# Side-chain substitutions in a minibinder against a MIP18 family-like protein

The target was a eukaryotic MIP18 family-like domain-containing protein.

Target sequence: MTLQNENPTVYETSTSTRVPRAHEEDESMPDAFDAEEIFDLIRNINDPEHPLTLEQLNVTQLRLISVDDDQSSITVRFTPTIPHCSMATLIGLCIRVRLLRSLPPRFKVTVMVTEGTHNSEAAVNKQLNDKERVAAALENNALSSVVNQCLSSAVVV

Starting minibinder sequence: DPNLQAIEEGFRELRRRGIRPDNGEIAWDLLEAFSDVLDRHQNGEITAEQVREEFRALIERAAQ

Predicted complex (target, then binder):
């Protein structure tokens, strides 16, 4: 049994925990999102290999999130803990799925590896943003179960 | 989650053999392939022994 990163650096997390908004109760009001709200949606996603969240591993950070609400555009970068992380595609997929399920359909979501932090940056980014390939992969029930398991602790409510 | 555990073990076996799927297309292809095998098992199409055989074959192919 070999872990790819047996002793990852664990980072200090923010103690601020937002109560989920009741936006589903008021569908007539436009959803205005900022980077902090996007971070709150993804910070508690579980890492596939460690009993730690993406925030605790510094994979997700507030400063890596860009939101342009006027253009309905969101870009989230994430930083694998090591440059040869084989689970980077699964991590990125989890982020993408969480956001697509949580945000109004008008948002264009781009998920990318932080520049210069992964050996296969271009290939990972290409696949994470290939909407047809992502959709086809998620039709697989075993993969969807894996994604849902990683997302299970990200739901505060 | 047994599916997550199985997929993690597949990638661990690759690492044990010195195979690092640094190419994200390869890593994604393997994630899909492992998941397909597990899905067919959950649907009753293949046995647990066949899952092990197919994982082994996928890992050996990636080693080439």
């Amino acid at each position: 049994m070999t872990l790819q990163n047996e002793n990852p650096t664990v980072y200090e997390t923010s103690t601020s925990t937002r109560v989920p908004r009741a936006h589903e109760e008021d569908e007539s009001m436009p959803d205005a999102f900022d980077a902090e709200e996007i971070f709150d949606l993804i910070r508690n996603i579980n890492d596939p290999e460690h009993p730690l969240t993406l925030e605790q591993l510094n994979v997700t950070q507030l400063r890596l999130i860009s939101v342009d609400d006027d253009q309905s555009s969101i870009t989230v970068r994430f930083t694998p803990t090591i440059p040869h992380c084989s689970m980077a595609t699964l991590i990125g997929l989890c982020i993408r799925v969480r956001l697509l399920r949580s945000l109004p359909p008008r948002f264009k979501v781009t998920v990318m590896v932080t520049e210069g932090t992964h050996n296969s940056e271009a290939a990972v980014n290409k696949q994470l943003n290939d909407k047809e390939r992502v959709a086809a992969a998620l039709e697989n029930n075993a993969l969807s179960s894996v994604v849902n398991q990683c997302l299970s602790s990200a739901v505060v409510v | 989650d047994p599916n997550l555990q199985a997929i993690e073990e597949g990638f661990r076996e690759l690492r044990r053999r010195g195979i690092r799927p640094d190419n994200g297309e390869i890593a994604w292809d393997l994630l899909e392939a492992f998941s397909d095998v597990l899905d067919r098992h959950q649907n009753g199409e293949i046995t647990a022994e066949q899952v092990r055989e197919e994982f082994r074959a996928l890992i050996e192919r990636a080693a080439q």

Every structure and binding outcome described here was predicted by computation rather than measured.

## The second helix near target residues 140 to 143

The first mutant changed Q to A at position 42, in the binder's second helix, where the glutamine had grazed target A142. Computed binding was essentially unchanged, and the starting design remained the reference, the best design so far. The alanine made no lasting contact with the target, suggesting that the glutamine had contributed little.

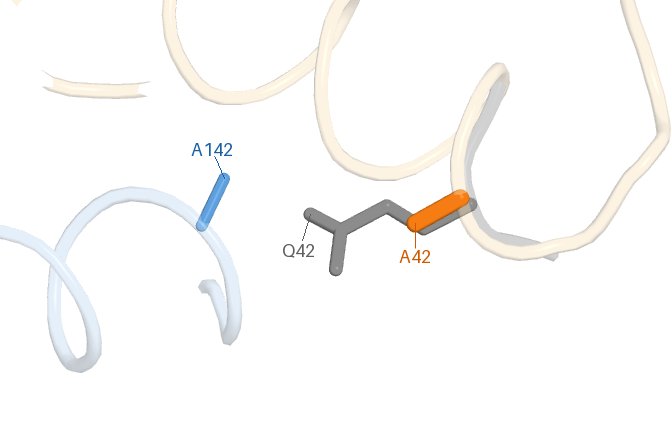
Q to A at position 42, with the old side chain in gray, the new one in orange and target A142 in blue. In every panel, a dashed line is a polar contact in that particular model; some don't hold up in repeat predictions, and the text doesn't count them.

In the same helix, S to E at position 35 replaced a serine that rested against target L143 and hydrogen-bonded through its backbone to target N140. The predicted effect was negative. The mutant could not be placed on the target with confidence, so its contacts were unknown, but a longer, charged side chain may have been hard to accommodate there.

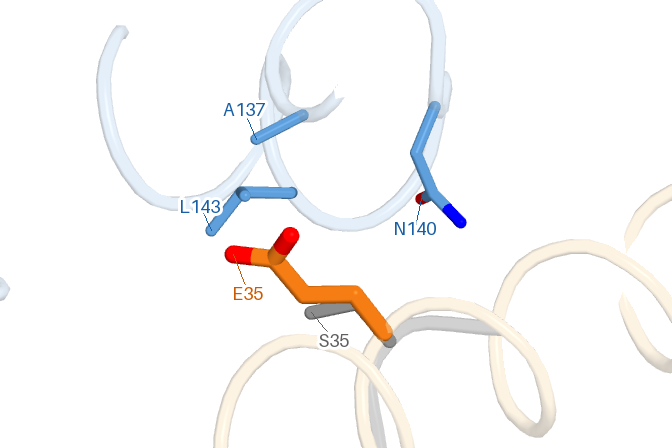
S to E at position 35, with the mutant laid onto the earlier design's pose beside target A137, N140 and L143.

## The first helix, the loop and the start of the second helix

The substitution of E to I at position 8 removed a first-helix glutamate that lay against target M87. Computed binding went up, and this mutant became the reference. The isoleucine contacted target E49 instead. A plausible explanation was that it removed a negative charge near that acidic residue while offering a nonpolar surface for packing.

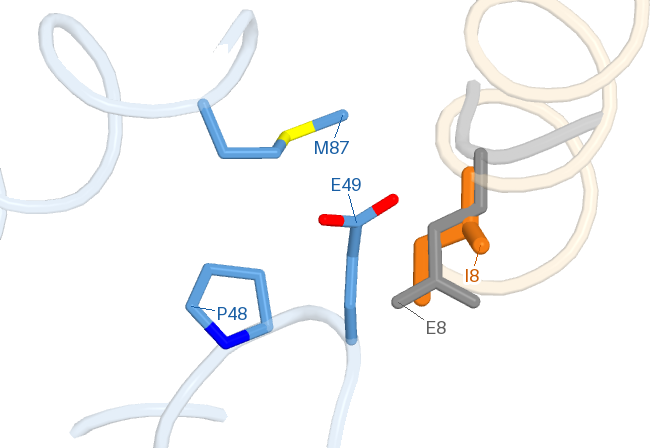
E to I at position 8, with target P48, E49 and M87.

Early in the second helix, E to K at position 25 reversed the charge of a residue that only brushed target A123 and Q127. The predicted effect was neutral, and the substitution was not kept. The lysine touched the same residues just as lightly, so charge here seemed to matter little. Elsewhere, binder R12 gained a salt bridge to target E49, without evident benefit.

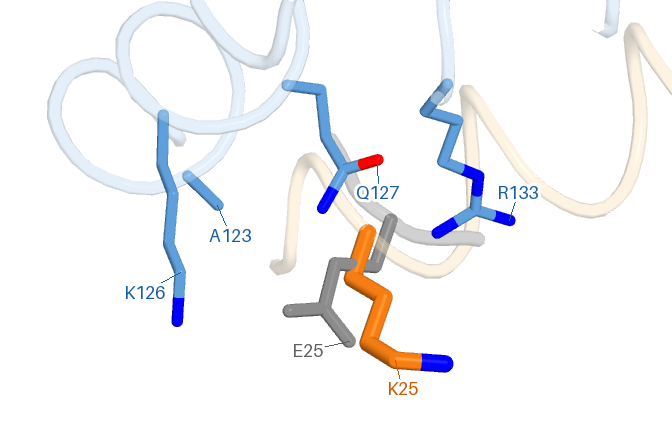
E to K at position 25, with target A123, K126, Q127 and R133.

The next mutant carried I to A at position 19, in the loop between the helices, where the isoleucine had no stable contact with the target. Its predicted effect was positive, and it was carried forward. The alanine also stayed clear of the target, and binder D22 lost its backbone hydrogen bond to target S120. The contacts did not explain the gain, which may have reflected a change in loop conformation.

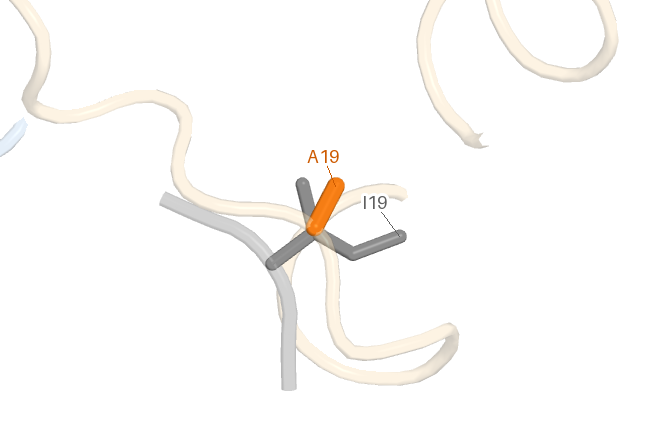
I to A at position 19, with no target residue close enough to be drawn.

In the first helix, L to A at position 14 shortened another residue that lacked a steady partner on the target. Computed binding went up sharply, making this mutant the reference. The alanine was likewise out of contact, although binder R12 formed a salt bridge with target E49. That bridge had brought no gain in the position 25 mutant, so altered packing within the binder was perhaps the better explanation.

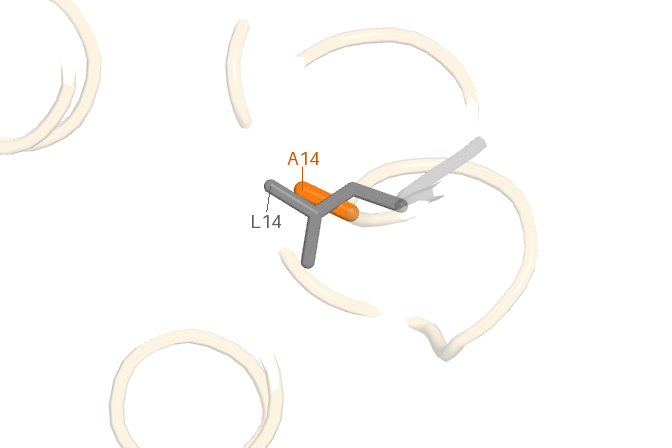
L to A at position 14, with no target residue near enough to show.

Back in the loop, D to A at position 22 replaced an aspartate that leaned on target H84. The predicted effect was strongly negative. Because the alanine still met H84, the contacts did not account for the loss. Aspartate often stabilizes turns and helix starts by bonding to nearby backbone, and it may have served such a role here.

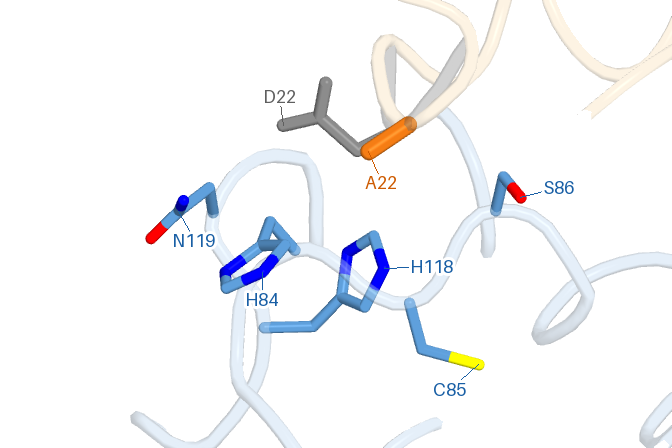
D to A at position 22, with target H84, C85, S86, H118 and N119.

## Helix positions facing target N140 and H84

The substitution of S to R at position 35 again altered the serine that adjoined target L143 and bonded through its backbone to target N140. Computed binding went down steeply. As with glutamate, no reliable bound arrangement emerged. Since long side chains of either charge were unfavorable, size seemed a likelier cause than the sign of the charge.

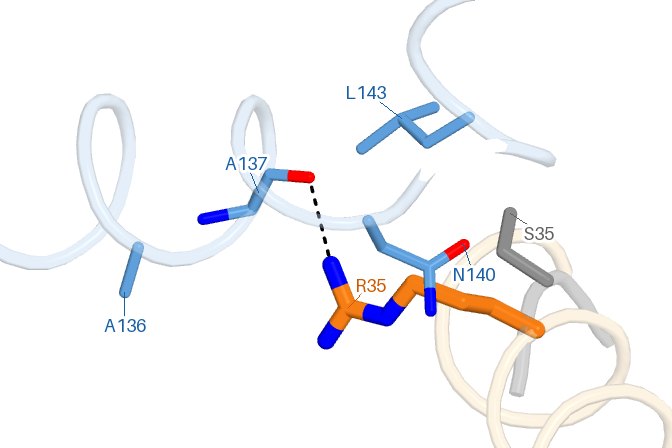
S to R at position 35, with target A136, A137, N140 and L143.

On the first helix, R to L at position 15 removed an arginine that, in the reference, only skimmed target H84 and S86. A large negative effect was predicted. The leucine held no steady target contact, and binder Q42 lost its contact with target A142. The arginine's light contacts hardly explained so large a drop, but it had paired with target E49 in the starting design, and its charge may still have complemented that region.

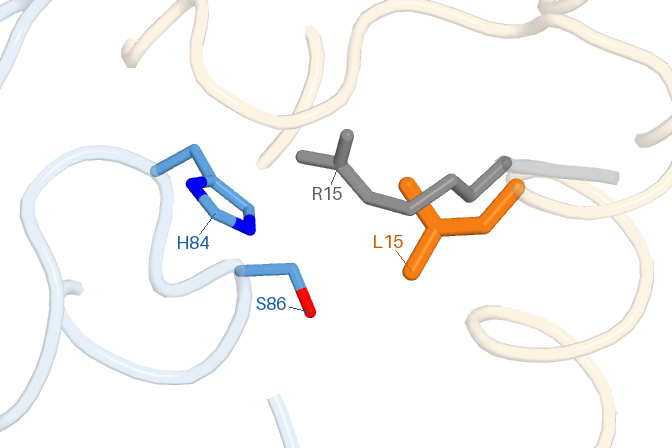
R to L at position 15, with target H84 and S86.

With S to V at position 35, a branched, nonpolar residue replaced the serine next to target N140 and L143. Computed binding went down. The valine preserved the backbone hydrogen bond to N140 and pressed against both residues. Even this modest increase in bulk may have crowded the site, although loss of the serine hydroxyl could also have mattered.

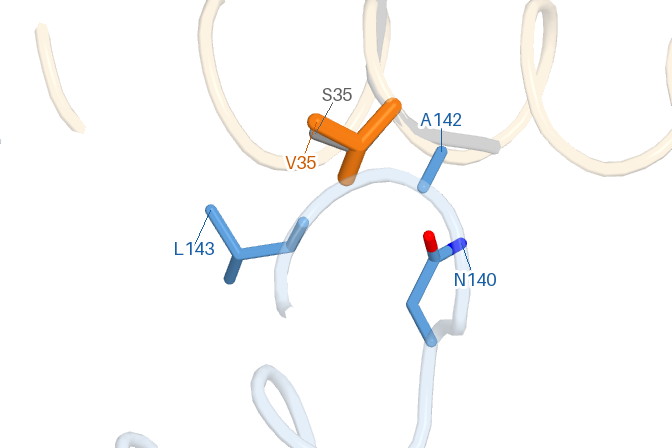
S to V at position 35, with target N140, A142 and L143.

## The first helix along target A142 and M87

Near the binder's amino terminus, N to M at position 3 replaced an asparagine in marginal contact with target A142, S145 and V146. Computed binding stayed about level, and the reference was retained. The methionine settled against A142 while binder Q42 lost its contact there, so one interaction may simply have replaced another.

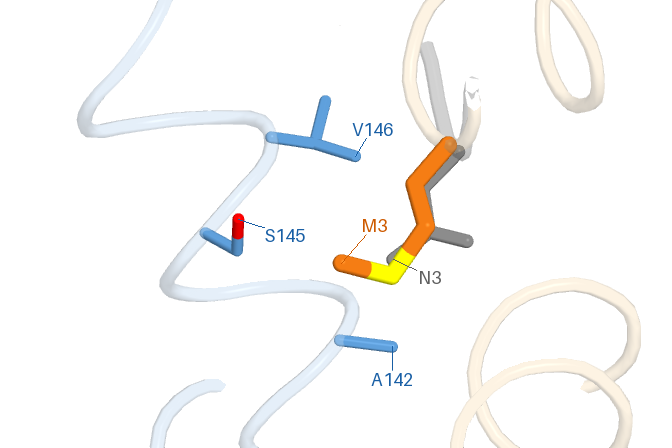
N to M at position 3, with target A142, S145 and V146.

The substitution of F to W at position 11 enlarged an aromatic residue that sat against target M87. The predicted effect was large and negative. The tryptophan reached target L90 as well as M87, but binder L4 parted from target Q149. The bigger ring probably shifted the first helix, disturbing its fit farther along.

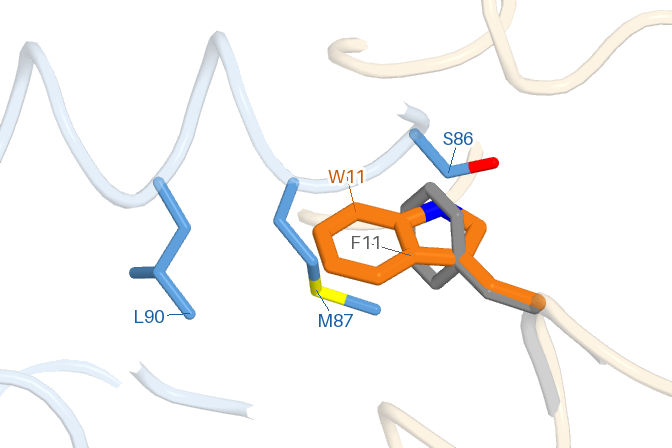
F to W at position 11, with target S86, M87 and L90.

Another mutant, N to Y at position 3, put an aromatic ring where asparagine had lightly touched target A142, S145 and V146. No appreciable effect was predicted, and the asparagine stayed. Like methionine, tyrosine took over the A142 contact from binder Q42. Binder I7 also met target V146, and binder D36 hydrogen-bonded to target N140. Position 3 thus appeared to be a tolerant site at the rim of the interface.

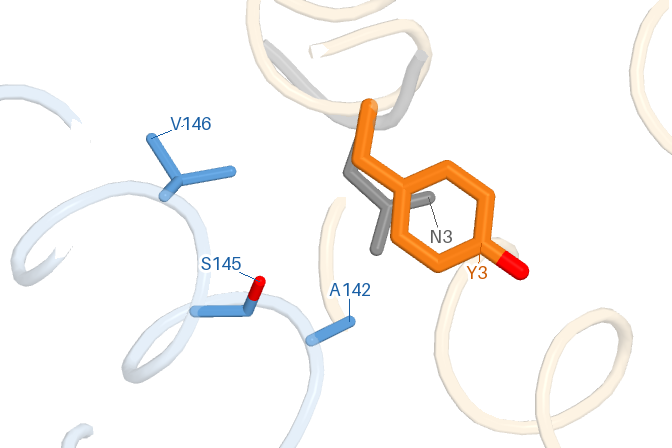
N to Y at position 3, with target A142, S145 and V146.

## Polar residues of the second helix

The change of S to N at position 35 kept a polar, uncharged side chain where serine met target L143 and made its backbone bond to target N140. Computed binding went down markedly. The asparagine retained those interactions, touched target A142 and hydrogen-bonded to the L143 backbone. However, binder L4 separated from target V146, and binder Q42 from A142. All four replacements were larger than serine, consistent with a site that had little spare room.

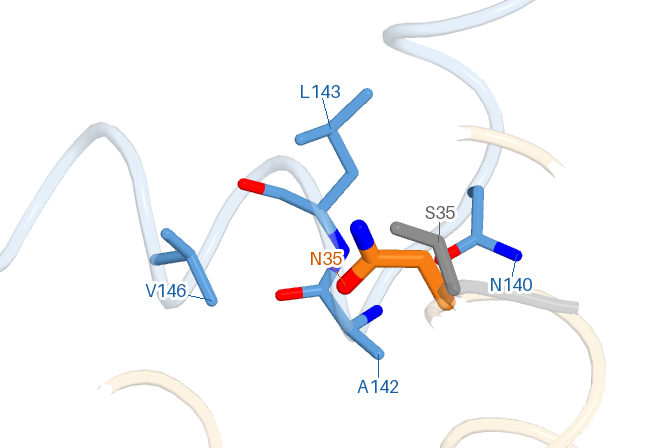
S to N at position 35, with target N140, A142, L143 and V146.

The conservative substitution of D to E at position 29 lengthened a residue that formed a salt bridge with target R133. Its predicted effect was negligible, and it was not adopted. The glutamate made only glancing contact with R133. Binder E32 also paired with that arginine, which may have made the bridge from position 29 dispensable.

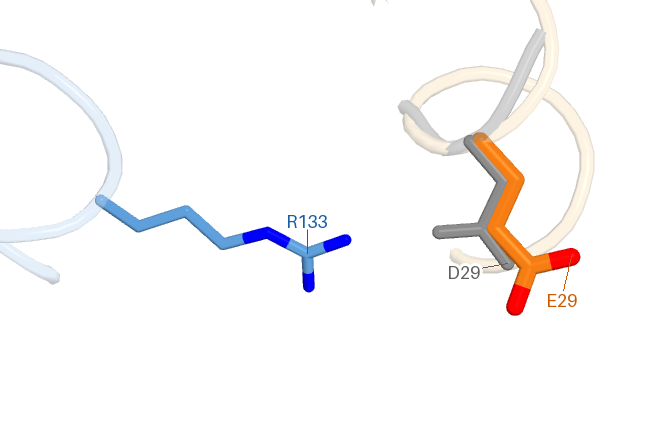
D to E at position 29, with target R133.

Farther along the helix, D to E at position 39 extended an aspartate that lay against target N140. Computed binding again held steady, leaving the reference unchanged. The glutamate kept that contact and added a hydrogen bond to the backbone of target N141. Any benefit may have been offset by the cost of ordering and desolvating a longer side chain.

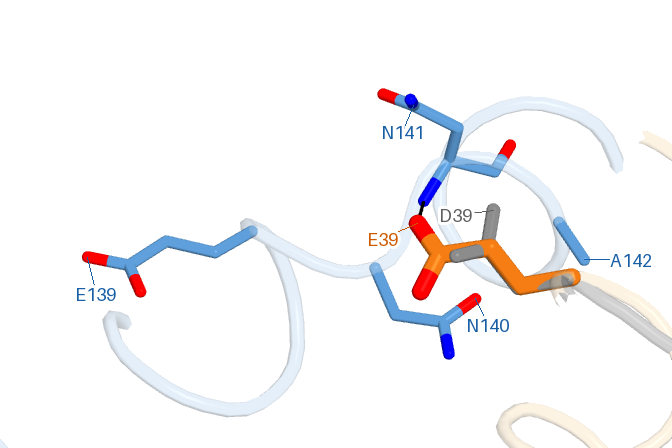
D to E at position 39, with target E139, N140, N141 and A142.

## Nonpolar residues near target V146 and S86

In the first helix, I to W at position 7 replaced an isoleucine that just reached target V146. The predicted effect was strongly negative. The tryptophan engaged target L90, L143 and V146, but binder L4 lost its contacts with target V146 and Q149. As at position 11, a bulky ring seemed to gain local packing at the expense of the helix's overall seating.

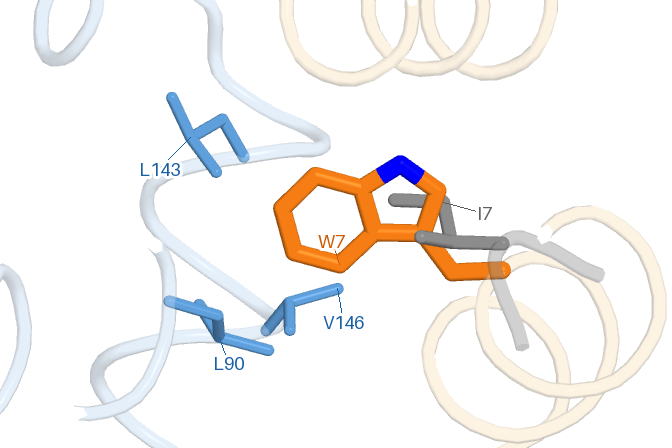
I to W at position 7, with target L90, L143 and V146.

The substitution of P to M at position 21 exchanged a loop proline that rested on target S86. Computed binding went down. The methionine only grazed target C85 and S86, although hydrogen bonds appeared between binder N3 and target S145 and between binder D22 and target N119. Proline's rigid ring had probably held the loop in a shape that flexible methionine could not maintain.

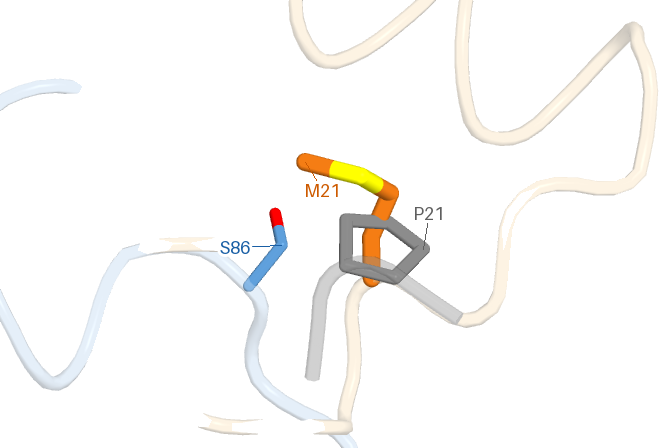
P to M at position 21, with target S86.

## The interface as a whole

The best design combined E to I at position 8, L to A at position 14 and I to A at position 19. Its computed binding was far above that of the starting design, and its interface was predicted with confidence.

Final minibinder sequence: DPNLQAIIEGFREARRRGARPDNGEIAWDLLEAFSDVLDRHQNGEITAEQVREEFRALIERAAQ

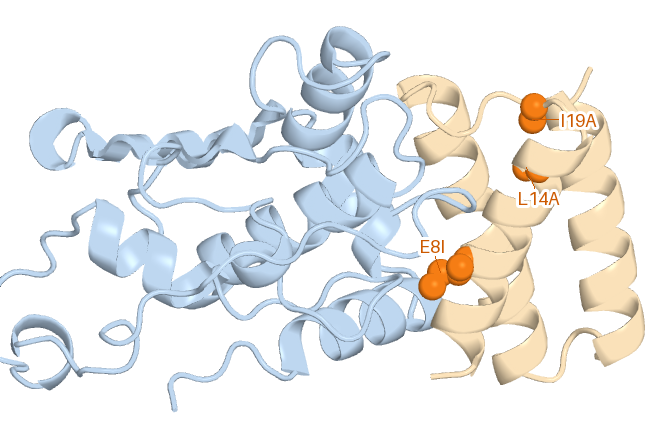
The final complex, with the target in pale blue, the binder in pale orange and the side chains that differ from the start as orange spheres.

In the modelled complex, binder W28 lay among target T89, L93, Q127, R133 and V134. Binder L31 met target L143, binder E32 paired with target R133, and the backbone of binder G24 bonded to target S120. Binder D1 and L4 covered the target's S145 to Q149 stretch. These positions were never varied, so their importance was inferred from contacts alone.

Among the positions tested, the predictions favored a small serine at 35, phenylalanine at 11 against target M87, and isoleucine rather than glutamate at 8, beside target P48 and E49. They also favored arginine at 15, proline at 21 and aspartate at 22 near the target's H84 to S86 loop, and alanine at the noncontacting positions 14 and 19. Positions 3, 25, 29, 39 and 42 tolerated the substitutions tried. The changes to avoid, by these predictions, were replacing binder R15, P21 or D22 and adding bulk at positions 7, 11 or 35, where extra local contacts repeatedly accompanied weaker computed binding.